# Designing a minibinder for a bacterial Hsp90 activator homologue

The target is the bacterial Activator of Hsp90 ATPase homologue 1/2-like C-terminal domain-containing protein.

Target sequence: MSAIAHASFVLRREIPAPPARVFEAFADPEIKRRWFAEGDQHEVEEFASDLREGATERLRYRFREGTQFAGMRIANTDTVLNVVPDERIIWASKMAFGDADISAALITAELLAVAAGTELVLTFQGAFFEGADGPQIREMGWETLLDRLAGTVA

Starting binder sequence: MRVVTVELTLRDRDGEVFRVTVPVYLNDDGTVDESVYFLLAYLKRAGYEIDEEAVREAIREFAENQ

Predicted complex (target, then binder):
């Protein structure tokens, strides 16, 4: 019951925008906030985006009163490990439900120029602690985030 | 704000199978609100088994048809 579950997944999206525009969705805090942080059921309590190697990026949010998970808080703390402009970003990512860490992961975003725009490849490689959502639910969450990203830059 | 419903098949610790209908909220931009993923995580912590791939497909299908 207390064993770490190890898993990885790869998601791909073809986005009709050039790599520099897609990269901007990660690099510009105003754009990143729209696809990565905002949602109708929660309030963002902290958002800090600073896409520089060695920097820490943070998201904290809490579900609104009147919603099913009212008061539940979620936190992502990501350390930027590698940035190649318009091409690649790597984060060391930690997520918490309330005060309990639930996962630690390496997340890689790759932006490949293709005829129709950009192929975004997101690779998640992580460890899920006791009480975590697990790799399948996490993948579903990232699919939603990538759909939001695509809509934001297109 | 829009909400759609998705049927989940859950199995409890005794092996009994339940069908439940859950709300899936859509954001203003038409994407799935993440609250459903927290519901799924909550059910797993409570000891229910969920066919997660079937849920993923059901959620995706409803979102695409909105």
């Amino acid at each position: 019951m207390s064993a770490i579950a190890h898993a990885s997944f790869v998601l791909r999206r073809e986005i009709p925008a050039p790599p520099a525009r897609v990269f901007e969705a990660f690099a510009d805090p105003e754009i990143k906030r729209r696809w990565f942080a905002e949602g109708d059921q929660h309030e963002v309590e902290e958002f800090a985006s600073d896409l520089r190697e060695g920097a820490t990026e943070r998201l904290r949010y809490r579900f609104r009163e009147g919603t099913q998970f009212a008061g539940m808080r979620i936190a992502n703390t990501d350390t930027v490990l590698n940035v190649v402009p318009d091409e690649r970003i790597i984060w060391a990512s930690k997520m918490a439900f309330g005060d309990a860490d639930i996962s630690a992961a390496l997340i890689t975003a790759e932006l490949l120029a293709v005829a129709a725009g950009t192929e975004l490849v997101l690779t998640f490689q992580g460890a899920f602690f006791e009480g975590a959502d697990g790799p399948q639910i996490r993948e579903m969450g990232w699919e939603t985030l990538l759909d939001r990203l695509a809509g934001t830059v297109a | 704000m829009r909400v759609v419903t998705v049927e989940l098949t859950l199995r409890d610790r005794d092996g009994e199978v339940f069908r439940v209908t859950v709300p899936v909220y859509l954001n203003d931009d038409g994407t799935v609100d993440e609250s459903v993923y927290f519901l799924l995580a909550y059910l797993k912590r409570a000891g229910y088994e969920i066919d997660e791939e079937a849920v993923r497909e059901a959620i995706r299908e409803f979102a695409e048809n909105q």

Every structure and binding effect here is a computational prediction, with no experimental measurement behind it.

## The first helix and the loop leading into it

Were the binder to carry D33→G and R45→M, how would it fare against the starting design? Likely worse. In the binder's loop, D33 rests against target Q41, which glycine hardly reaches. On the first helix, methionine stays beside target G131 but loses arginine's hydrogen bond to its backbone. Either mutation could be responsible, and the starting design remains the running best.

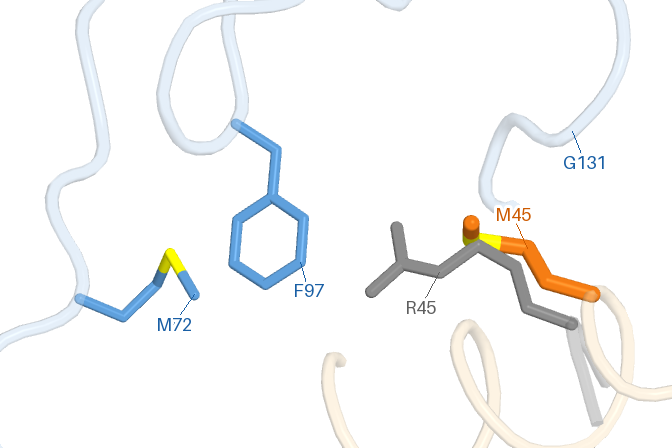
Binder R45→M near target M72, F97 and G131, with the old side chain gray, the new one orange and target residues blue. Dashes in these pictures mark polar contacts in a single prediction; the description keeps to bonds found in a majority of the models.

If the binder carried Y25→W and E34→Q, would its predicted binding get stronger? No, it is expected to weaken sharply. Tryptophan on the binder's second strand lies against target Q41, as tyrosine does. The contacts change more at binder position 34, where glutamine gives up glutamate's hydrogen bonds to target H42 and Y61 and bonds to the backbone of target G141. That may be a poor exchange, though the bulkier tryptophan could share the blame.

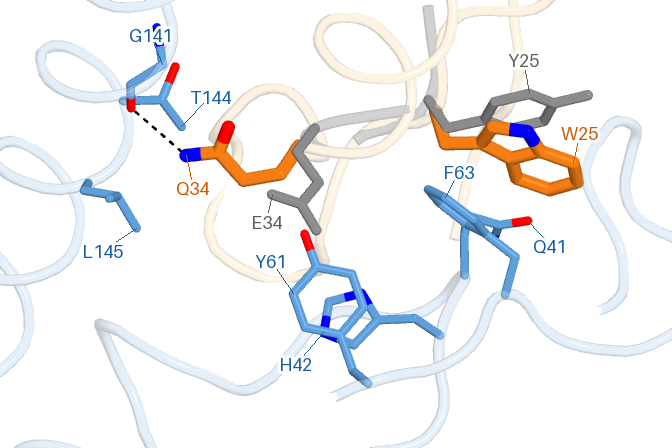
Binder E34→Q and Y25→W with target Q41, H42, Y61, F63 and G141.

Do D29→G and F38→V make this binder stickier in the model? No, it is predicted to be about equally sticky. Glycine removes the loop's salt bridge to target R148. Valine still touches target F63 and F69, but exchanges I74 and F97 for M72. A new salt bridge from binder E34 to target R148 may offset some losses. Neither mutation is kept.

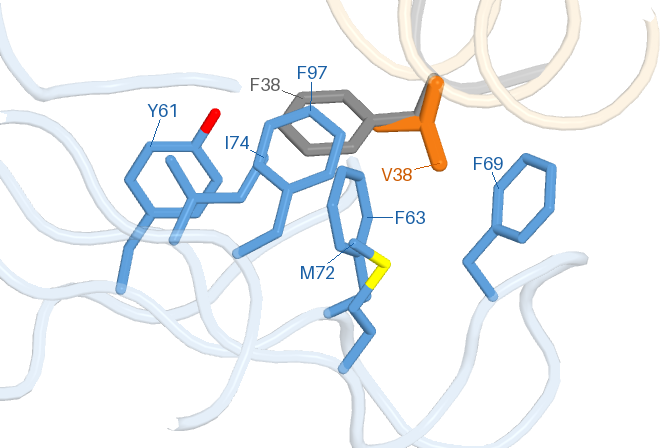
Binder F38→V among target F63, F69, M72, I74 and F97.

How would a design with N27→Y compare with the running best? It would likely do worse. Asparagine hydrogen-bonds to the backbone of target D40, whereas tyrosine leans on target R148 and bonds there. Binder D28 also loses its backbone hydrogen bond to target D40, and binder D29 its salt bridge to target R148. In this setting, the ring seems to cost the loop more than it supplies.

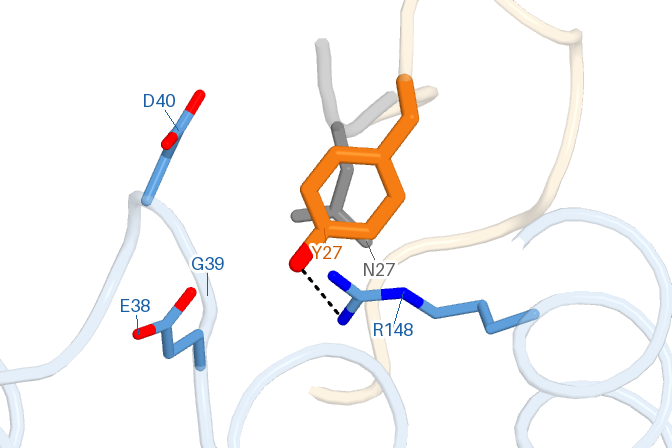
Binder N27→Y with target G39, D40 and R148.

If the binder carried Y37→F, would it be expected to bind more strongly? No, predicted binding stays about the same, and tyrosine is retained. Removing the hydroxyl eliminates hydrogen bonds to target T144 and the backbone of target M140, but the ring still covers target I137, M140 and G141. The ring probably does most of the work. A hydroxyl must shed water to bond across an interface, so its net contribution can be small.

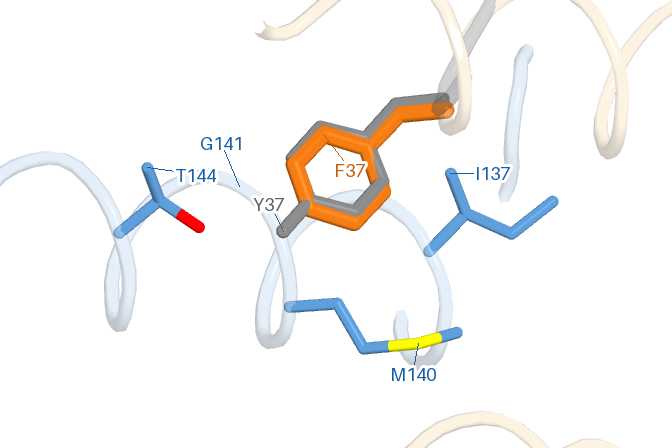
Binder Y37→F against target I137, M140, G141 and T144.

## The faces of the two binder helices

Do V32→Q and L40→I make the modelled binder stickier? No, it is predicted to be far less sticky. In the running best, binder V32 only grazes target T144, while binder L40 sits against target I137 and M140. The mutated binder cannot be placed reliably on the target, so there are no new contacts to explain the drop or to separate the two mutations.

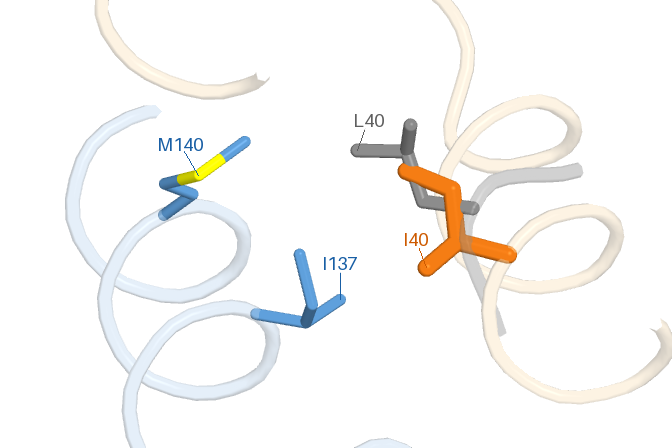
Binder L40→I with target I137 and M140.

Were the binder to carry R56→L and R60→N, how would it fare? Likely worse than the running best. Both arginines project from the binder's second helix toward acidic side chains, with R56 pairing with target E139 and E143, and R60 with target E143. Their replacements both touch target M140, and leucine also reaches target Q136 and I137, but the salt bridges are gone. Neutral packing appears to be an inadequate substitute for complementary charge here.

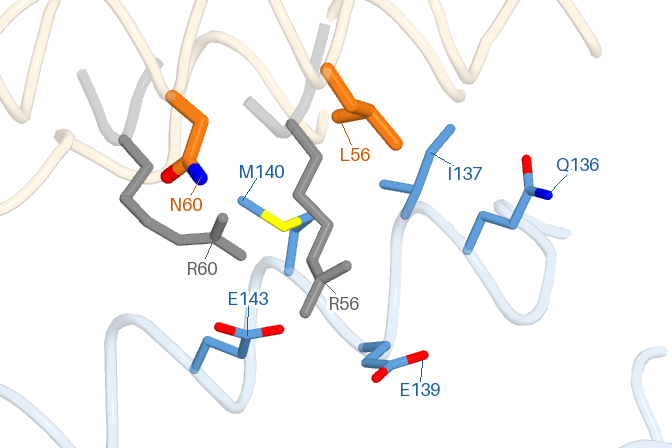
Binder R56→L and R60→N facing target Q136, I137, E139, M140 and E143.

Would Y42→F strengthen the computed binding? No, it is expected to stay about the same, and the mutation is set aside. Either ring rests on target F69, which suggests that this binder position has little use for the hydroxyl.

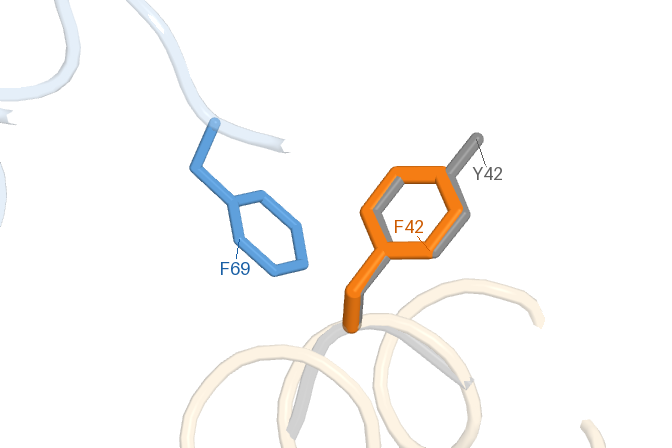
Binder Y42→F beside target F69.

Is R45→K predicted to make the binder stickier? No, it comes out about equally sticky in the model. Arginine touches target G131 and hydrogen-bonds to its backbone, while lysine keeps the positive charge but finds no lasting partner. That hydrogen bond therefore looks dispensable, although arginine stays in the running best.

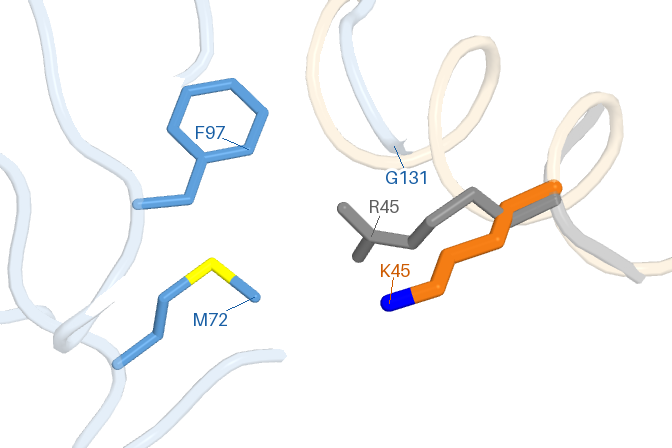
Binder R45→K near target M72, F97 and G131.

With E34→M and A41→L, how would the binder fare relative to the running best? Likely better, and this design becomes the running best, with both mutations carried forward. Methionine abandons glutamate's hydrogen bonds to target H42 and Y61 and settles along a target helix, on G141, T144 and L145. At binder position 41, alanine reaches only target D133, whereas leucine extends to target F97 and A132 as well.

Both mutations plausibly bury more nonpolar surface, enough to outweigh the lost hydrogen bonds, including those from binder N27 and D28 to target D40. Since they arrive together, neither can take the credit alone.

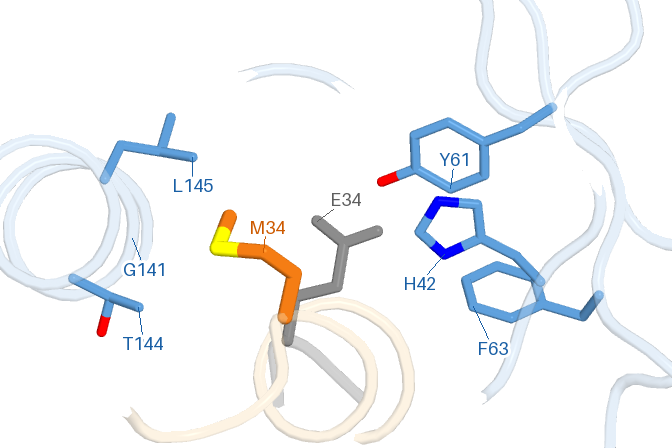
Binder E34→M with target H42, Y61, F63, G141, T144 and L145.

## Where the loop meets the nonpolar face

If the binder now carried V32→L and D33→L, would its predicted binding get stronger? No, it is expected to weaken greatly. Binder V32 has only a glancing contact with target T144, and binder D33 lies against target Q41. With two leucines there, no dependable bound arrangement emerges. They might disturb the turn into the first helix, but the contacts cannot confirm this.

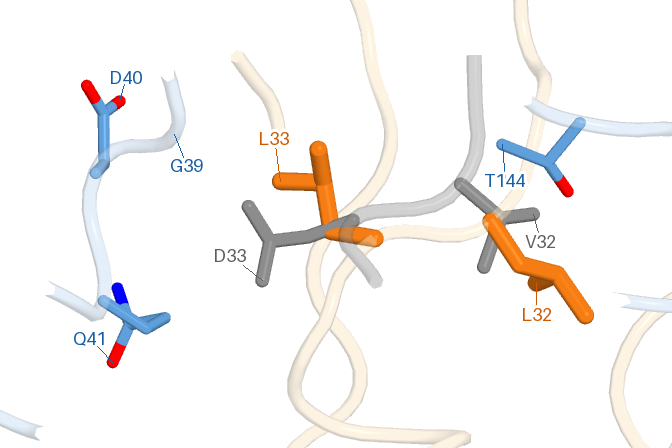
Binder V32→L and D33→L, overlaid on the earlier design's pose, with target G39, D40, Q41 and T144.

Does L40→Y make this binder stickier in the model? No, the prediction is much less sticky. Tyrosine touches target I137 just as leucine does, gaining no new partner. Elsewhere, binder T31, M34 and E52 lose contact with target D147, L145 and Q136, respectively. Such scattered losses suggest that the large ring changes how the whole binder sits.

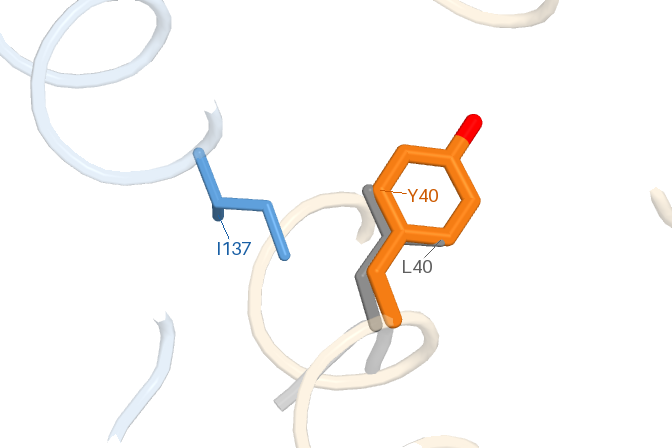
Binder L40→Y beside target I137.

Were the binder to carry V32→M and Y37→F, how would it compare with the running best? Likely far worse. Methionine, like valine, scarcely reaches target T144. Phenylalanine preserves the ring's packing but drops its hydrogen bonds to target M140 and T144, and binder R56 loses its salt bridge to target E139. Since Y37→F alone makes little difference in the starting design, suspicion falls on V32→M, though this pair cannot settle the matter.

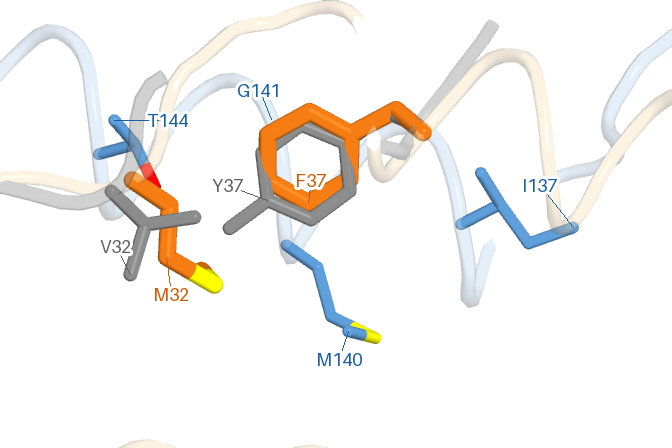
Binder V32→M and Y37→F with target I137, M140, G141 and T144.

Would D29→M and D33→E tighten the modelled binding? No, it is predicted to become far weaker. Methionine trades aspartate's salt bridge to target R148 for contact with target D147. Glutamate, despite keeping the charge of binder D33, fails to hold its contact with target Q41. Binder T31 also comes away from target D147 and R148, so the loop as a whole may fit less well.

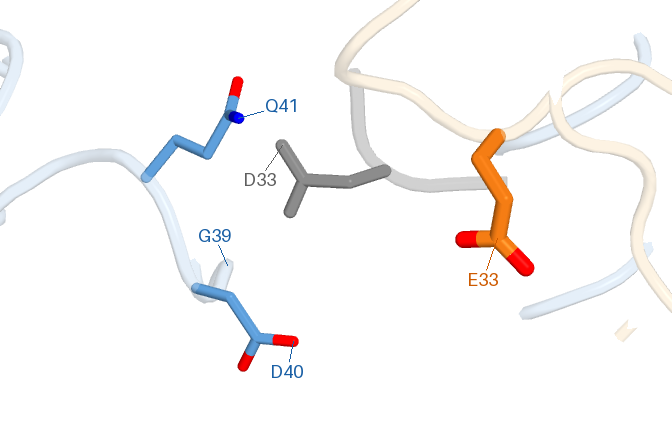
Binder D33→E near target G39, D40 and Q41.

Is F38→E expected to make the binder stickier? No, it is computed to be far less sticky. Phenylalanine nestles among target F63, I74, M95 and F97. Glutamate gains a hydrogen bond to target Y61 and still touches F63 and I74, but loses M95 and F97. Placing a charge among these oily side chains probably costs more than the bond repays. The earlier design containing valine at this position at least keeps it nonpolar.

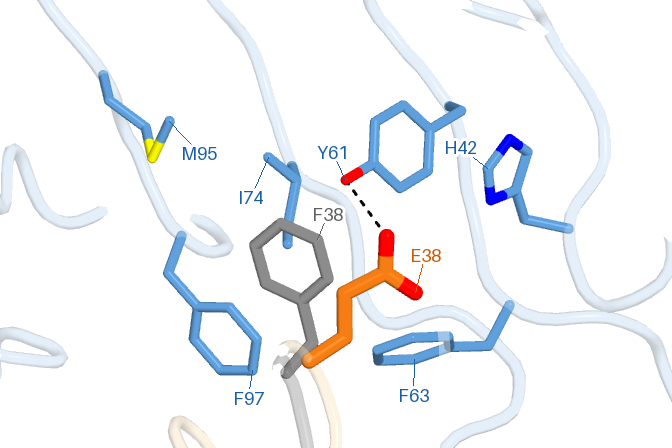
Binder F38→E among target Y61, F63, I74, M95 and F97.

How would the binder fare with V32→M alone? Likely far worse than the running best. Where valine just brushes target T144, methionine reaches target M140, but binder M34 loses its seat on target G141, T144 and L145. This mutation is thus enough for a large predicted loss without Y37→F. The paired design does not show the same M34 losses, so they cannot be the whole explanation. Compact, branched valine may help shape the binder where loop meets helix.

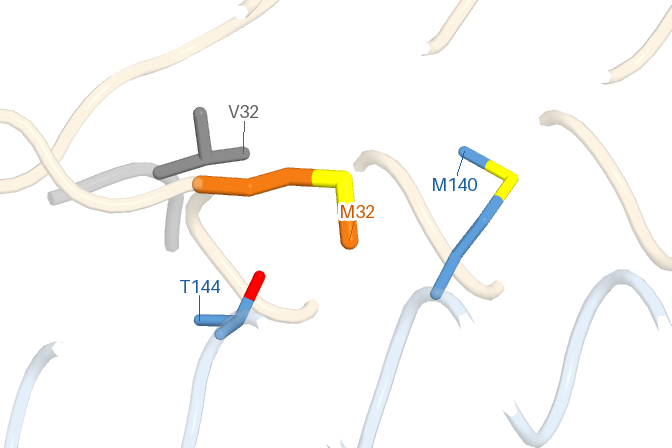
Binder V32→M with target M140 and T144.

## Around target D40 and the last target helix

If the binder carried D28→E, would its computed binding get stronger? No, it is predicted to stay about the same, and aspartate remains. Binder D28 sits near target D40, another negative charge, while glutamate makes only faint contact with it. The mutation keeps the charge and adds no partner, which may be why so little changes.

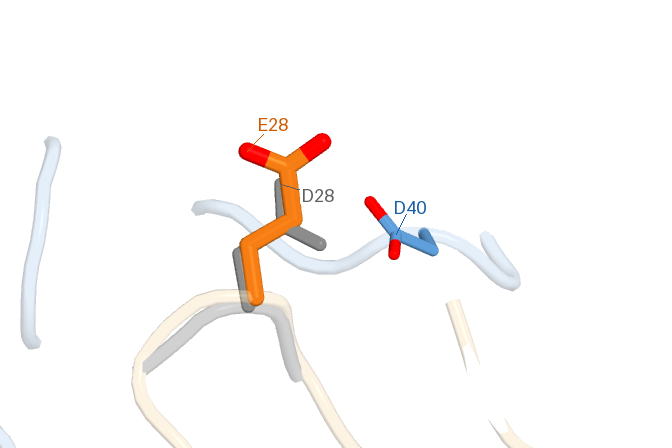
Binder D28→E near target D40.

Does M34→H make the modelled binder stickier? No, it is predicted to be less sticky. Histidine meets the same target residues as methionine, G141, T144 and L145, and adds a hydrogen bond to the G141 backbone, while binder Y37 loses its packing against target T144. A flexible, nonpolar chain seems to suit this surface better than a rigid, polar ring, even one that brings an extra bond.

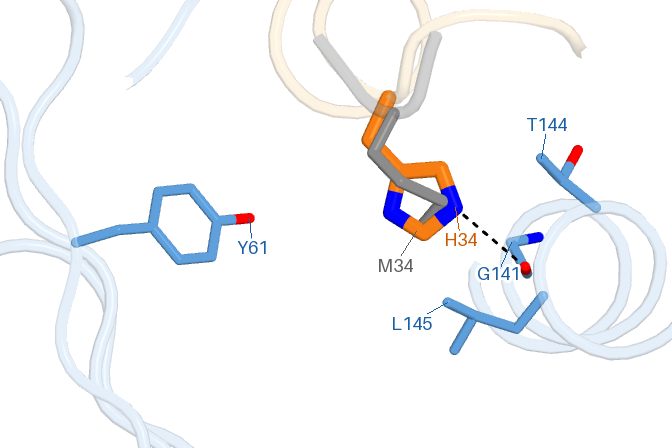
Binder M34→H with target Y61, G141, T144 and L145.

Were the binder to carry N27→Y now, alongside M34 and L41, how would it fare? Likely better than the running best, and the mutation is kept. Here asparagine has only marginal contact with target D40 and R148. Tyrosine lies against both and hydrogen-bonds to the D40 backbone, while binder T31 gains a hydrogen bond to target R148.

In the starting design, the same mutation displaces the loop's hydrogen bonds to target D40. Those are already absent once M34 and L41 are in place, so tyrosine probably has less to disrupt and a gap to fill.

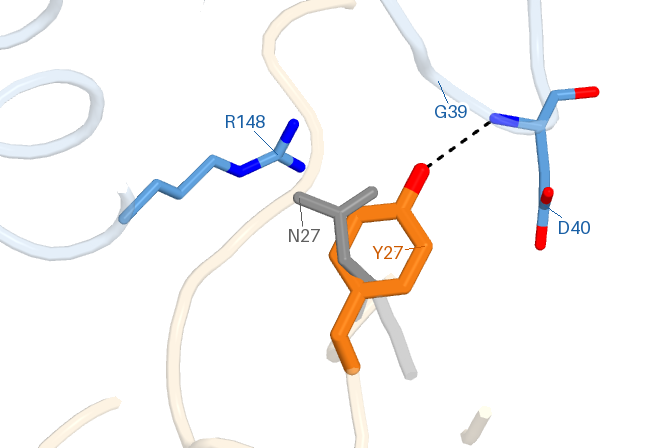
Binder N27→Y beside target G39, D40 and R148.

## What the target surface favors

The best design overall carries N27→Y, E34→M and A41→L. It is predicted to bind far better than the starting design, and its interface is modelled with confidence.

Final binder sequence: MRVVTVELTLRDRDGEVFRVTVPVYLYDDGTVDMSVYFLLLYLKRAGYEIDEEAVREAIREFAENQ

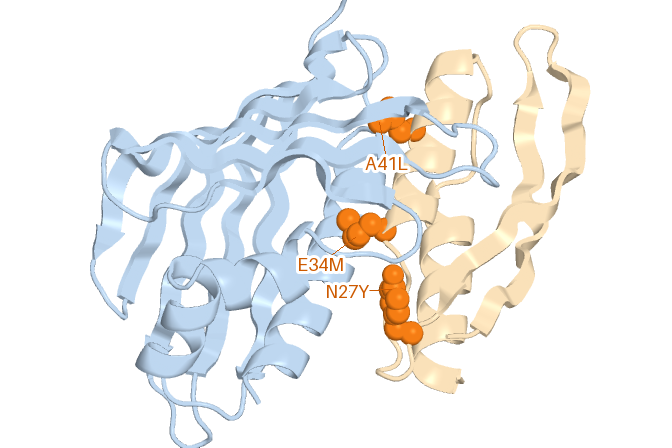
The whole final complex, with the target pale blue, the binder pale orange and binder mutations N27→Y, E34→M and A41→L as orange spheres.

The predictions favor a largely nonpolar face on the binder's first helix. Binder F38 occupies the patch formed by target F63, F69, I74, M95 and F97. Binder M34 and L41, favored as a pair, extend that face toward target L145 and F97. Aromatic rings suit binder position 37, against target I137, M140 and G141, and position 42, against target F69, with their hydroxyls apparently optional. Leucine suits binder position 40.

Around this face, the predictions favor positive charge on the second helix opposite target E139 and E143, supplied in the final design by binder R56. Tyrosine at binder position 27 spans target D40 and R148, but its benefit appears only in the design that already has M34 and L41.

They disfavor a negative charge at binder position 38, tyrosine at 40, histidine in place of M34, and removing both R56 and R60. They also favor leaving binder V32 and D33 alone. Every design that alters either does worse, although D33 is never changed by itself, and V32 matters despite having little direct contact with the target.